# Mutating a minibinder against a Brevibacillus MPN domain-containing protein

The target was an MPN domain-containing protein from Brevibacillus.

Target sequence: MTRTVWDEIIRDSLEKRPNETCGLLSGRNGSAQTVWRMENTLKSPVAFAMDPKQIQHVFHEMALRGEHLVGIYHSHPTAPPIPSPEDIAYCRYPEVAYLIVSLASPQPVLGCFRIEGSFARMYPYTVRN

Starting minibinder sequence: MRMTIEEFIERLKKEHGEEAKEIVYLYYKAQEEGSSEVIIAFYAFLQKFMRENGLNFADIFEQ

In silico complex, binder last:
Amino acid sequence: MTRTVWDEIIRDSLEKRPNETCGLLSGRNGSAQTVWRMENTLKSPVAFAMDPKQIQHVFHEMALRGEHLVGIYHSHPTAPPIPSPEDIAYCRYPEVAYLIVSLASPQPVLGCFRIEGSFARMYPYTVRN
Amino acid sequence: MRMTIEEFIERLKKEHGEEAKEIVYLYYKAQEEGSSEVIIAFYAFLQKFMRENGLNFADIFEQ
């Protein structure tokens, strides 16, 4: 992912405190290029949900850009950057990266994961300038 | 050519591929459960299928 994408995810997460932030990432060839900030319809510090119509709109917009879904992100305002059991259900589709921003420490920490069955595997990422 | 997602799913039901079957399953699961994660999974698998077959989501589907 680019520095711009990384910065935008962090910025979105900090702006939405104390609620969980959520969003989608799209790009080409598995590289995240566009951040789609999504409304957390639960407005909750411990859970997130997205509006089905907003999801459909974003997939349409991805297609207009020639991009595809490459990642899903959400924040943990007070929890570590580790997928919960609920998060694991999200990432059973292995071509999509799962990103979690923890705001529990003084510096935000972004974890990147792939979920395989009932387990999360740490997935290395690079930030390009 | 434009069609609805429902019309596309009806055409996929005639396919024998595992990928097509998964998309059809997720379509109906999303209708039944309606959770964000199921809806995203449906669109992600549909998008992947269309990309692999040279189809574009915005060209095929109505807004």

All structures and outcomes described here came from computation, and none was measured in an experiment.

Mutant 1. R51->F/F57->T was predicted to impair binding relative to the baseline, the best design so far, which at this point was the starting sequence. In the binder's third helix, R51 had rested against target H68, whereas F51 found no lasting partner. In the following loop, F57 had covered target H60 and A63, but the small, polar threonine only grazed F59 and A63. Either loss could have been responsible, and both changes were dropped.

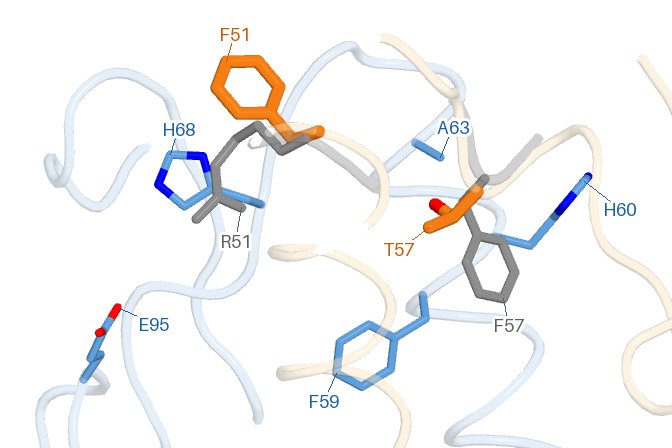
R51->F/F57->T near target F59, H60, A63 and H68, with old side chains in gray, new ones in orange and target residues in blue. Throughout, dashed lines are the polar contacts of just the one model drawn; the text counts only contacts that most of the models share.

Mutant 2. I5->L/E22->D left predicted binding about the same. I5, in the binder's first helix, had only brushed target Q56, and L5 made no consistent contact. Position 22, in the second helix, did not engage the target with either acid. Conservative changes on the fringe probably had little to alter, and the baseline stayed.

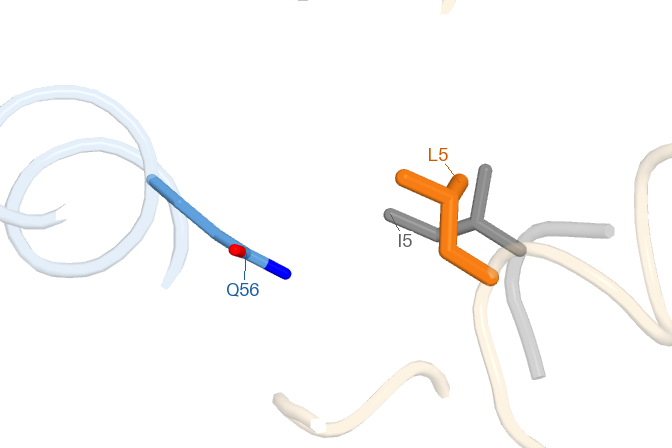
I5->L beside target Q56.

Mutant 3. I40->Y/Y43->I was predicted to destabilize the complex severely. In the baseline, these third-helix residues had covered a largely hydrophobic patch, I40 against target M50 and I55, and Y43 against target I55, Q56 and F59. The mutant could not be placed reliably, so its contacts were unknown. Tyrosine may have been too bulky at 40, or isoleucine too short at 43. Neither was kept.

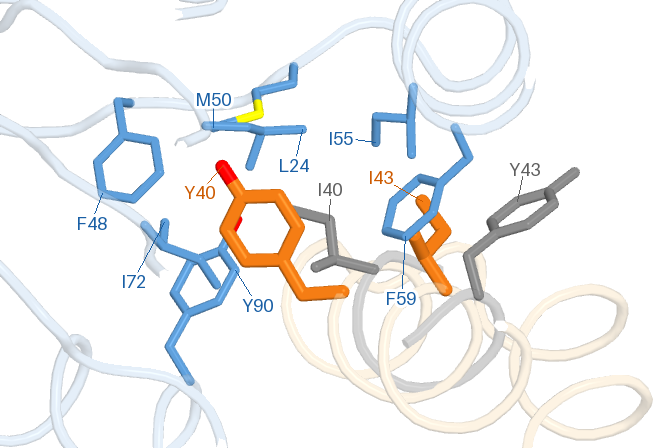
I40->Y/Y43->I laid onto the baseline's pose, near target M50, I55, F59 and I72.

Mutant 4. With E22->S/Y43->F, the predicted stability of the complex was essentially unchanged. Binder S22, like the glutamate, had no regular partner, while F43 kept the tyrosine's contacts with target I55, Q56 and F59. The hydroxyl therefore seemed dispensable in this design, with the ring doing the work. The baseline was retained.

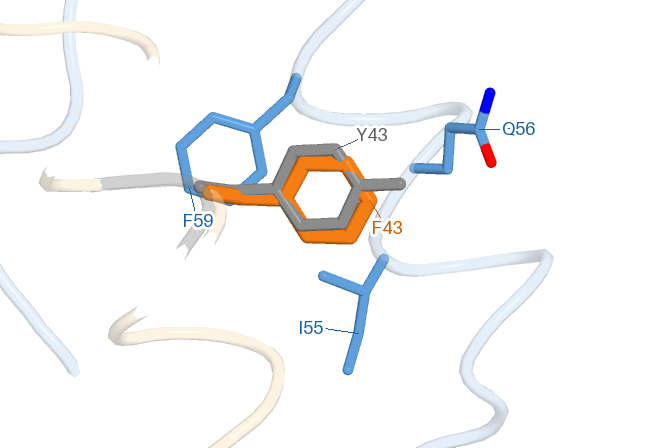
Y43->F with target I55, Q56 and F59.

Mutant 5. E37->K/A44->I made no clear difference to predicted binding. In the third helix, K37 kept the glutamate's contact with target Y90 and added a salt bridge to target E86 and a hydrogen bond from its backbone to target Y93. Binder A44 had just reached target F59 and L69, whereas the larger I44 lay against L69 and Y93. The contacts did not explain why these additions brought no gain, and neither change was adopted.

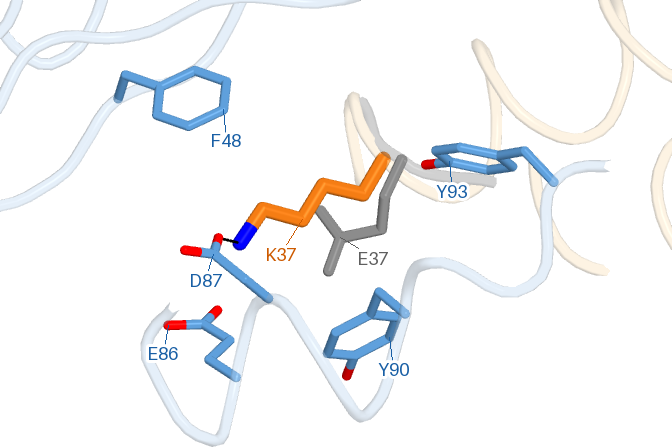
E37->K among target F48, E86, D87, Y90 and Y93.

Mutant 6. Y43->S/Q47->I was predicted to impair binding greatly, and the model gave no trustworthy arrangement of the two chains. Binder Q47 had lain against target F59 and H68 and formed a hydrogen bond with the backbone of target L69, which an isoleucine side chain cannot do. Serine, meanwhile, offered little to replace the ring at 43. Both were plausible causes, and the mutant was discarded.

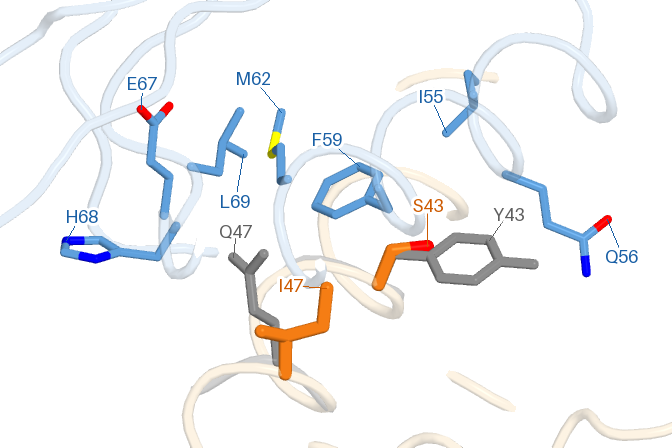
Y43->S/Q47->I near target I55, Q56, F59, H68 and L69.

Mutant 7. K29->R/Y43->L had little effect on predicted binding. In the second helix, R29 still held a positive charge near the positive R92 of the target, as lysine had. Binder L43 reached the same target residues as tyrosine, I55, Q56 and F59, suggesting that a suitably shaped aliphatic side chain could stand in for the ring. The baseline did not move.

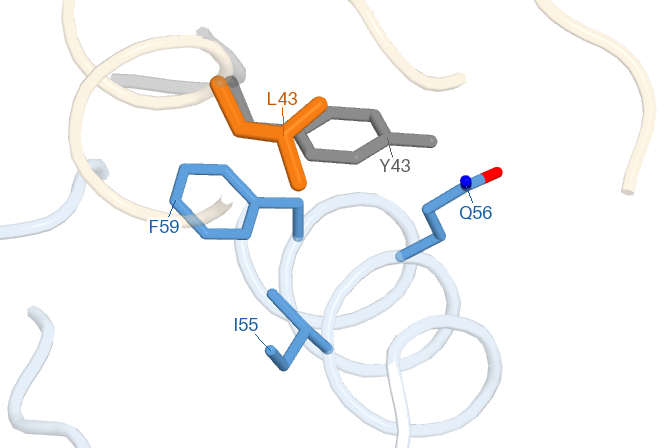
Y43->L against target I55, Q56 and F59.

Mutant 8. S36->E/E62->H was predicted to destabilize the complex greatly. Binder S36, early in the third helix, had made a hydrogen bond to the backbone of target M50. E36 kept such a bond, added one to target Y90 and spread over A49, M50 and I55. H62, in the binder's tail, went from no regular contact to skimming target H60. However, binder I40 lost target M50, and Y43 lost I55 and Q56. A large, charged residue in these hydrophobic surroundings may have displaced the helix, although its effect was not isolated. The pair was rejected.

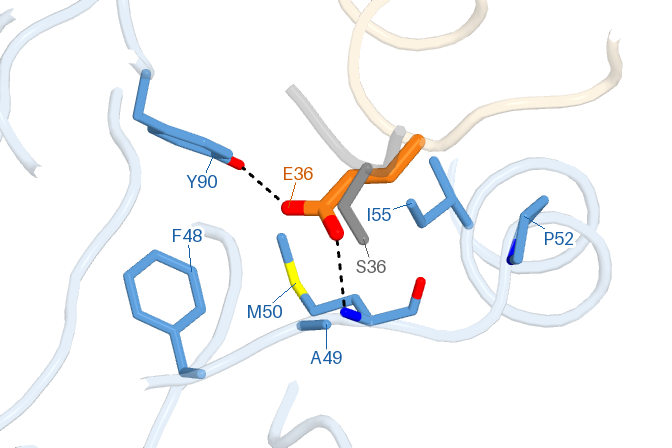
S36->E among target F48, A49, M50, P52, I55 and Y90.

Mutant 9. A58->Y/F61->T was predicted to impair binding. A58, in the binder's terminal loop, had sat against target A63 and L64, but the much larger tyrosine only grazed H60 and A63. Binder position 61 traded a faint contact with target H60 for one with Q56, and binder Q63 came away from H60. The loop seemed to settle less favorably despite some new contacts, and both changes were left behind.

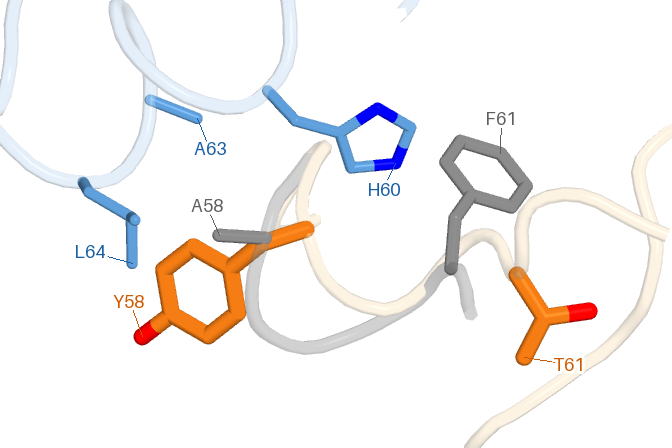
A58->Y/F61->T near target H60, A63 and L64.

Mutant 10. For K29->E/A44->V, predicted binding stayed close to the baseline's. Binder E29 turned the like-charge pairing with target R92 into a salt bridge, and V44 reached target V96. At the same time, binder I40 lost target M50 and A41 lost Y93. Gains and losses may have cancelled, or the salt bridge may have been worth little in competition with water. Neither change was carried forward.

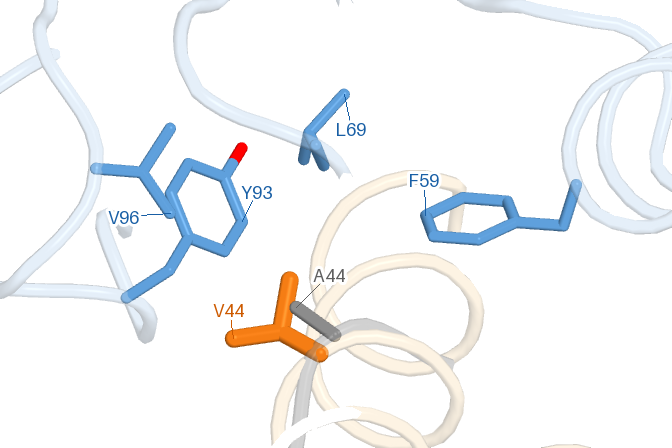
A44->V near target F59, L69, Y93 and V96.

Mutant 11. Y43->I/Q63->A was predicted to impair binding severely. Binder I43 held on to target F59 but missed I55 and Q56, while A63, at the binder's end, retained only a trace of the contact with target H60. Binder I40, Q47 and R51 also lost contacts. Both mutants containing I43 had now fared very badly, whereas L43 was tolerated, hinting that branching next to the backbone suited this helical site poorly. The baseline stood.

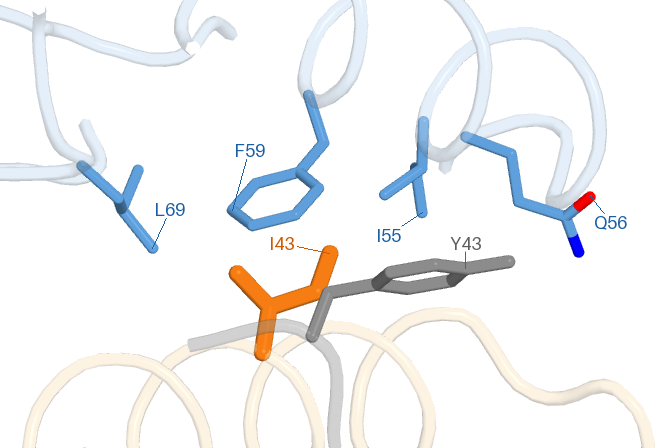
Y43->I with target I55, Q56, F59 and L69.

Mutant 12. S36->I/R51->N was predicted to destabilize the complex. Binder I36 lay against target F48, A49 and M50 but gave up serine's hydrogen bond to the M50 backbone. The shorter N51 hardly reached target H68, which the arginine had leaned on. The added hydrophobic contact apparently did not make up for these losses, and the mutant was set aside.

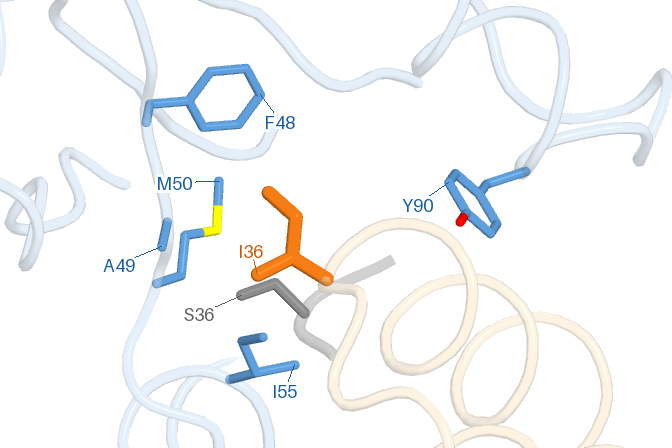
S36->I near target F48, A49, M50, I55 and Y90.

Mutant 13. I40->L/Q63->D was predicted to improve binding. Where binder I40 had touched target M50 and I55, L40 nestled among L24, I55, F59, I72 and Y93. Leucine branches farther from the backbone, which may have let it fill this hydrophobic pocket better. Binder D63 kept the contact with target H60 and added a hydrogen bond to H57, despite lying near the negative E61. Binder Y43 also gained a hydrogen bond to target Q56. The credit could not be divided between the changes, and both entered the new baseline.

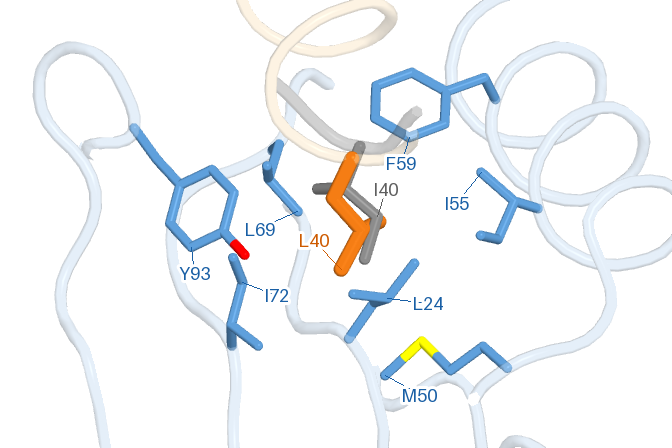
I40->L among target L24, M50, I55, F59, L69, I72 and Y93.

Mutant 14. S36->A/D63->E was predicted to impair binding relative to the new baseline. Binder A36 touched target M50 but had no hydroxyl to bond with its backbone. The longer E63 stayed on target H60 and near the like charge of E61, yet lost the hydrogen bond to H57. Each modest change thus removed a polar link, and either could have mattered. S36 and D63 were retained.

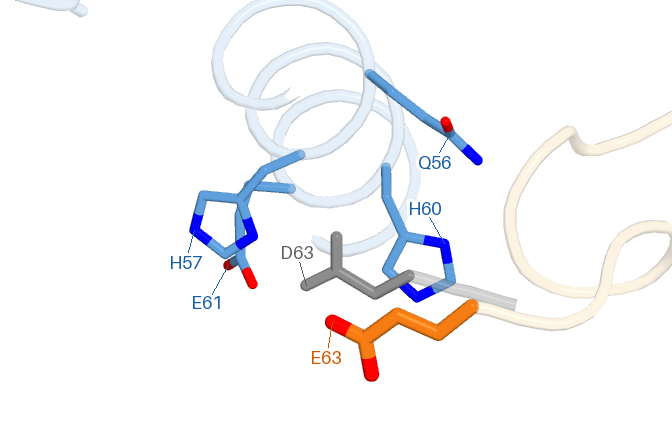
D63->E beside target Q56, H57, H60 and E61.

Mutant 15. R51->K/A58->V was predicted to destabilize the complex by a large margin. Binder K51 preserved the charge but scarcely met target H68, suggesting that arginine's reach and flat end group were what suited the histidine. Binder V58 kept target A63 and L64 but lost H60. The hydrogen bonds from binder Y43 to target Q56 and from D63 to H57 also disappeared, so the extra bulk may have shifted the loop. Neither change was kept.

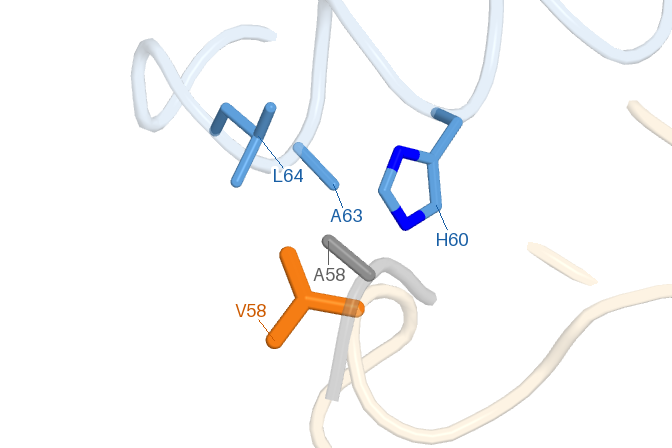
A58->V near target H60, A63 and L64.

Mutant 16. E37->D/Q47->N, which shortened each side chain by one carbon, was predicted to impair binding. Binder D37 still met target Y90. N47 kept target F59 but lost H68 and the hydrogen bond to the L69 backbone. Insufficient reach at 47 was the likelier cause, though it was not tested alone. The baseline remained in place.

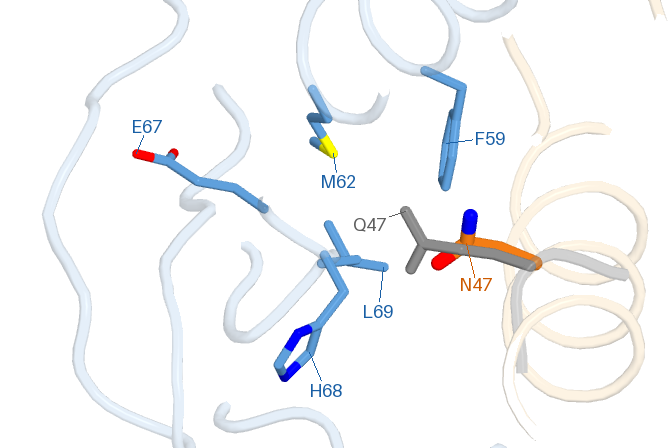
Q47->N with target F59, M62, E67, H68 and L69.

Mutant 17. V38->I/Q47->W was predicted to impair binding greatly. In the third helix, V38 had stayed clear of the target, and I38 just brushed target Y90. Binder W47 lay against target E67 and H68, giving up F59 and the bond to the L69 backbone. Binder Y43 and D63 lost their hydrogen bonds too. The bulky ring probably could not sit where glutamine had, and the pair was dropped.

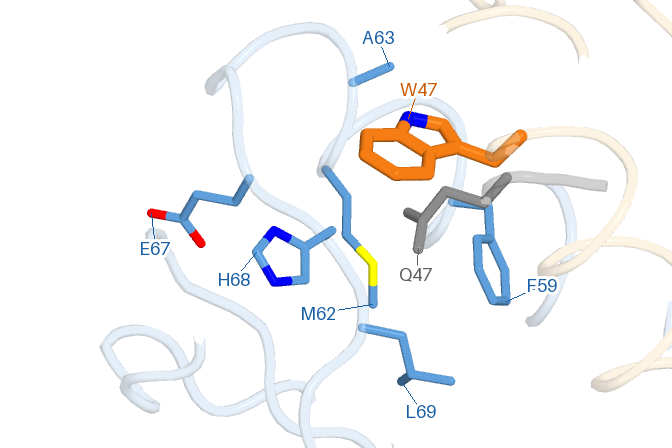
Q47->W near target F59, E67, H68 and L69.

Mutant 18. E37->K/V38->I was predicted to stabilize the complex. Binder K37 kept the contact with target Y90 and added F48, while I38 now rested on Y90, which valine had not reached. The salt bridge to target E86 seen in mutant 5 did not reappear, so better coverage of the aromatic rings was the more direct explanation. Each change had appeared earlier, with a different partner and without a gain, and neither could be credited alone. Both joined the baseline.

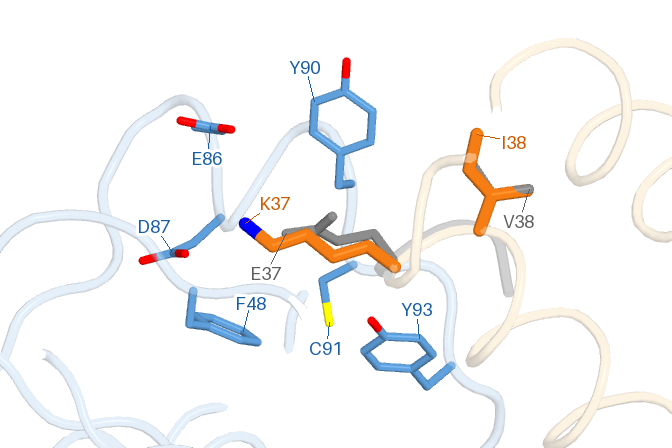
E37->K/V38->I near target F48, E86, D87, Y90 and Y93.

Mutant 19. S36->G/A44->V was predicted to destabilize the complex severely. Binder G36 lost the hydrogen bond to target M50 and only skimmed M50, P52 and I55, while position 44 moved from target P94 to Y93. Binder K37 lost target F48, and L40 lost L24 and I72. Because V44 had been tolerated in mutant 10, albeit on an earlier baseline, suspicion fell mainly on glycine, which may also have loosened the helix. Neither change was adopted.

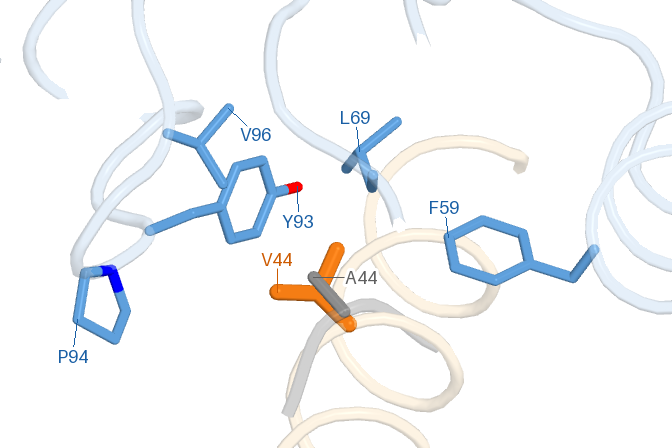
A44->V near target F59, L69, Y93, P94 and V96.

The best design overall was mutant 18, which carried E37->K/V38->I/I40->L/Q63->D and was predicted to improve binding over the starting design, with a confidently modelled interface.

Final sequence: MRMTIEEFIERLKKEHGEEAKEIVYLYYKAQEEGSSKIILAFYAFLQKFMRENGLNFADIFED

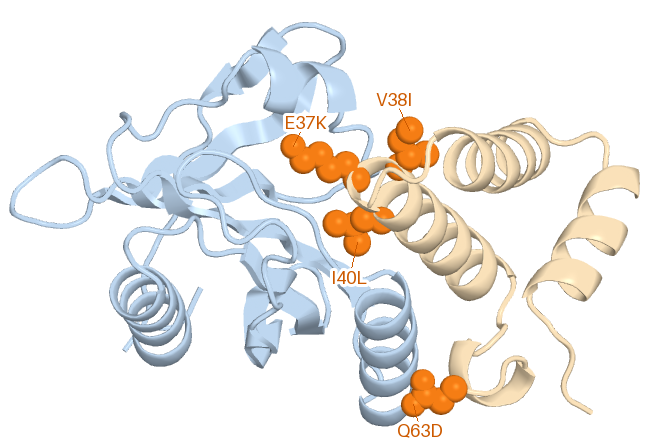
The final complex, with the target in pale blue, the binder in pale orange and side chains that differ from the start as orange spheres.

Although changes were always tested in pairs, the predictions favored a consistent kind of binder, with its third helix carrying most of the interface. At the center, they favored leucine at binder position 40, in the pocket of target L24, M50, I55, F59, I72 and Y93. Position 43 needed a side chain that spanned target I55, Q56 and F59. Tyrosine did so, as did phenylalanine and leucine on the starting design, whereas mutants with isoleucine or serine fared badly.

On either side, the predictions favored hydrogen bonds to the target's backbone from side chains of the right size: binder S36 to target M50, and binder Q47 to target L69. Every mutant that replaced either residue was predicted to impair binding. They also favored binder K37 and I38 together against target Y90, and R51 against target H68. In the terminal loop, they favored F57 and a small A58 around target H60, with a short D63 bonding to target H57.

The changes to avoid were those that added bulk at binder positions 36, 40, 47 or 58, or gave up reach at 43, 47 or 51. Mutants with new salt bridges to target E86 or R92 showed no predicted gain, so the predictions favored close hydrophobic fit and intact hydrogen bonds over extra charge pairs.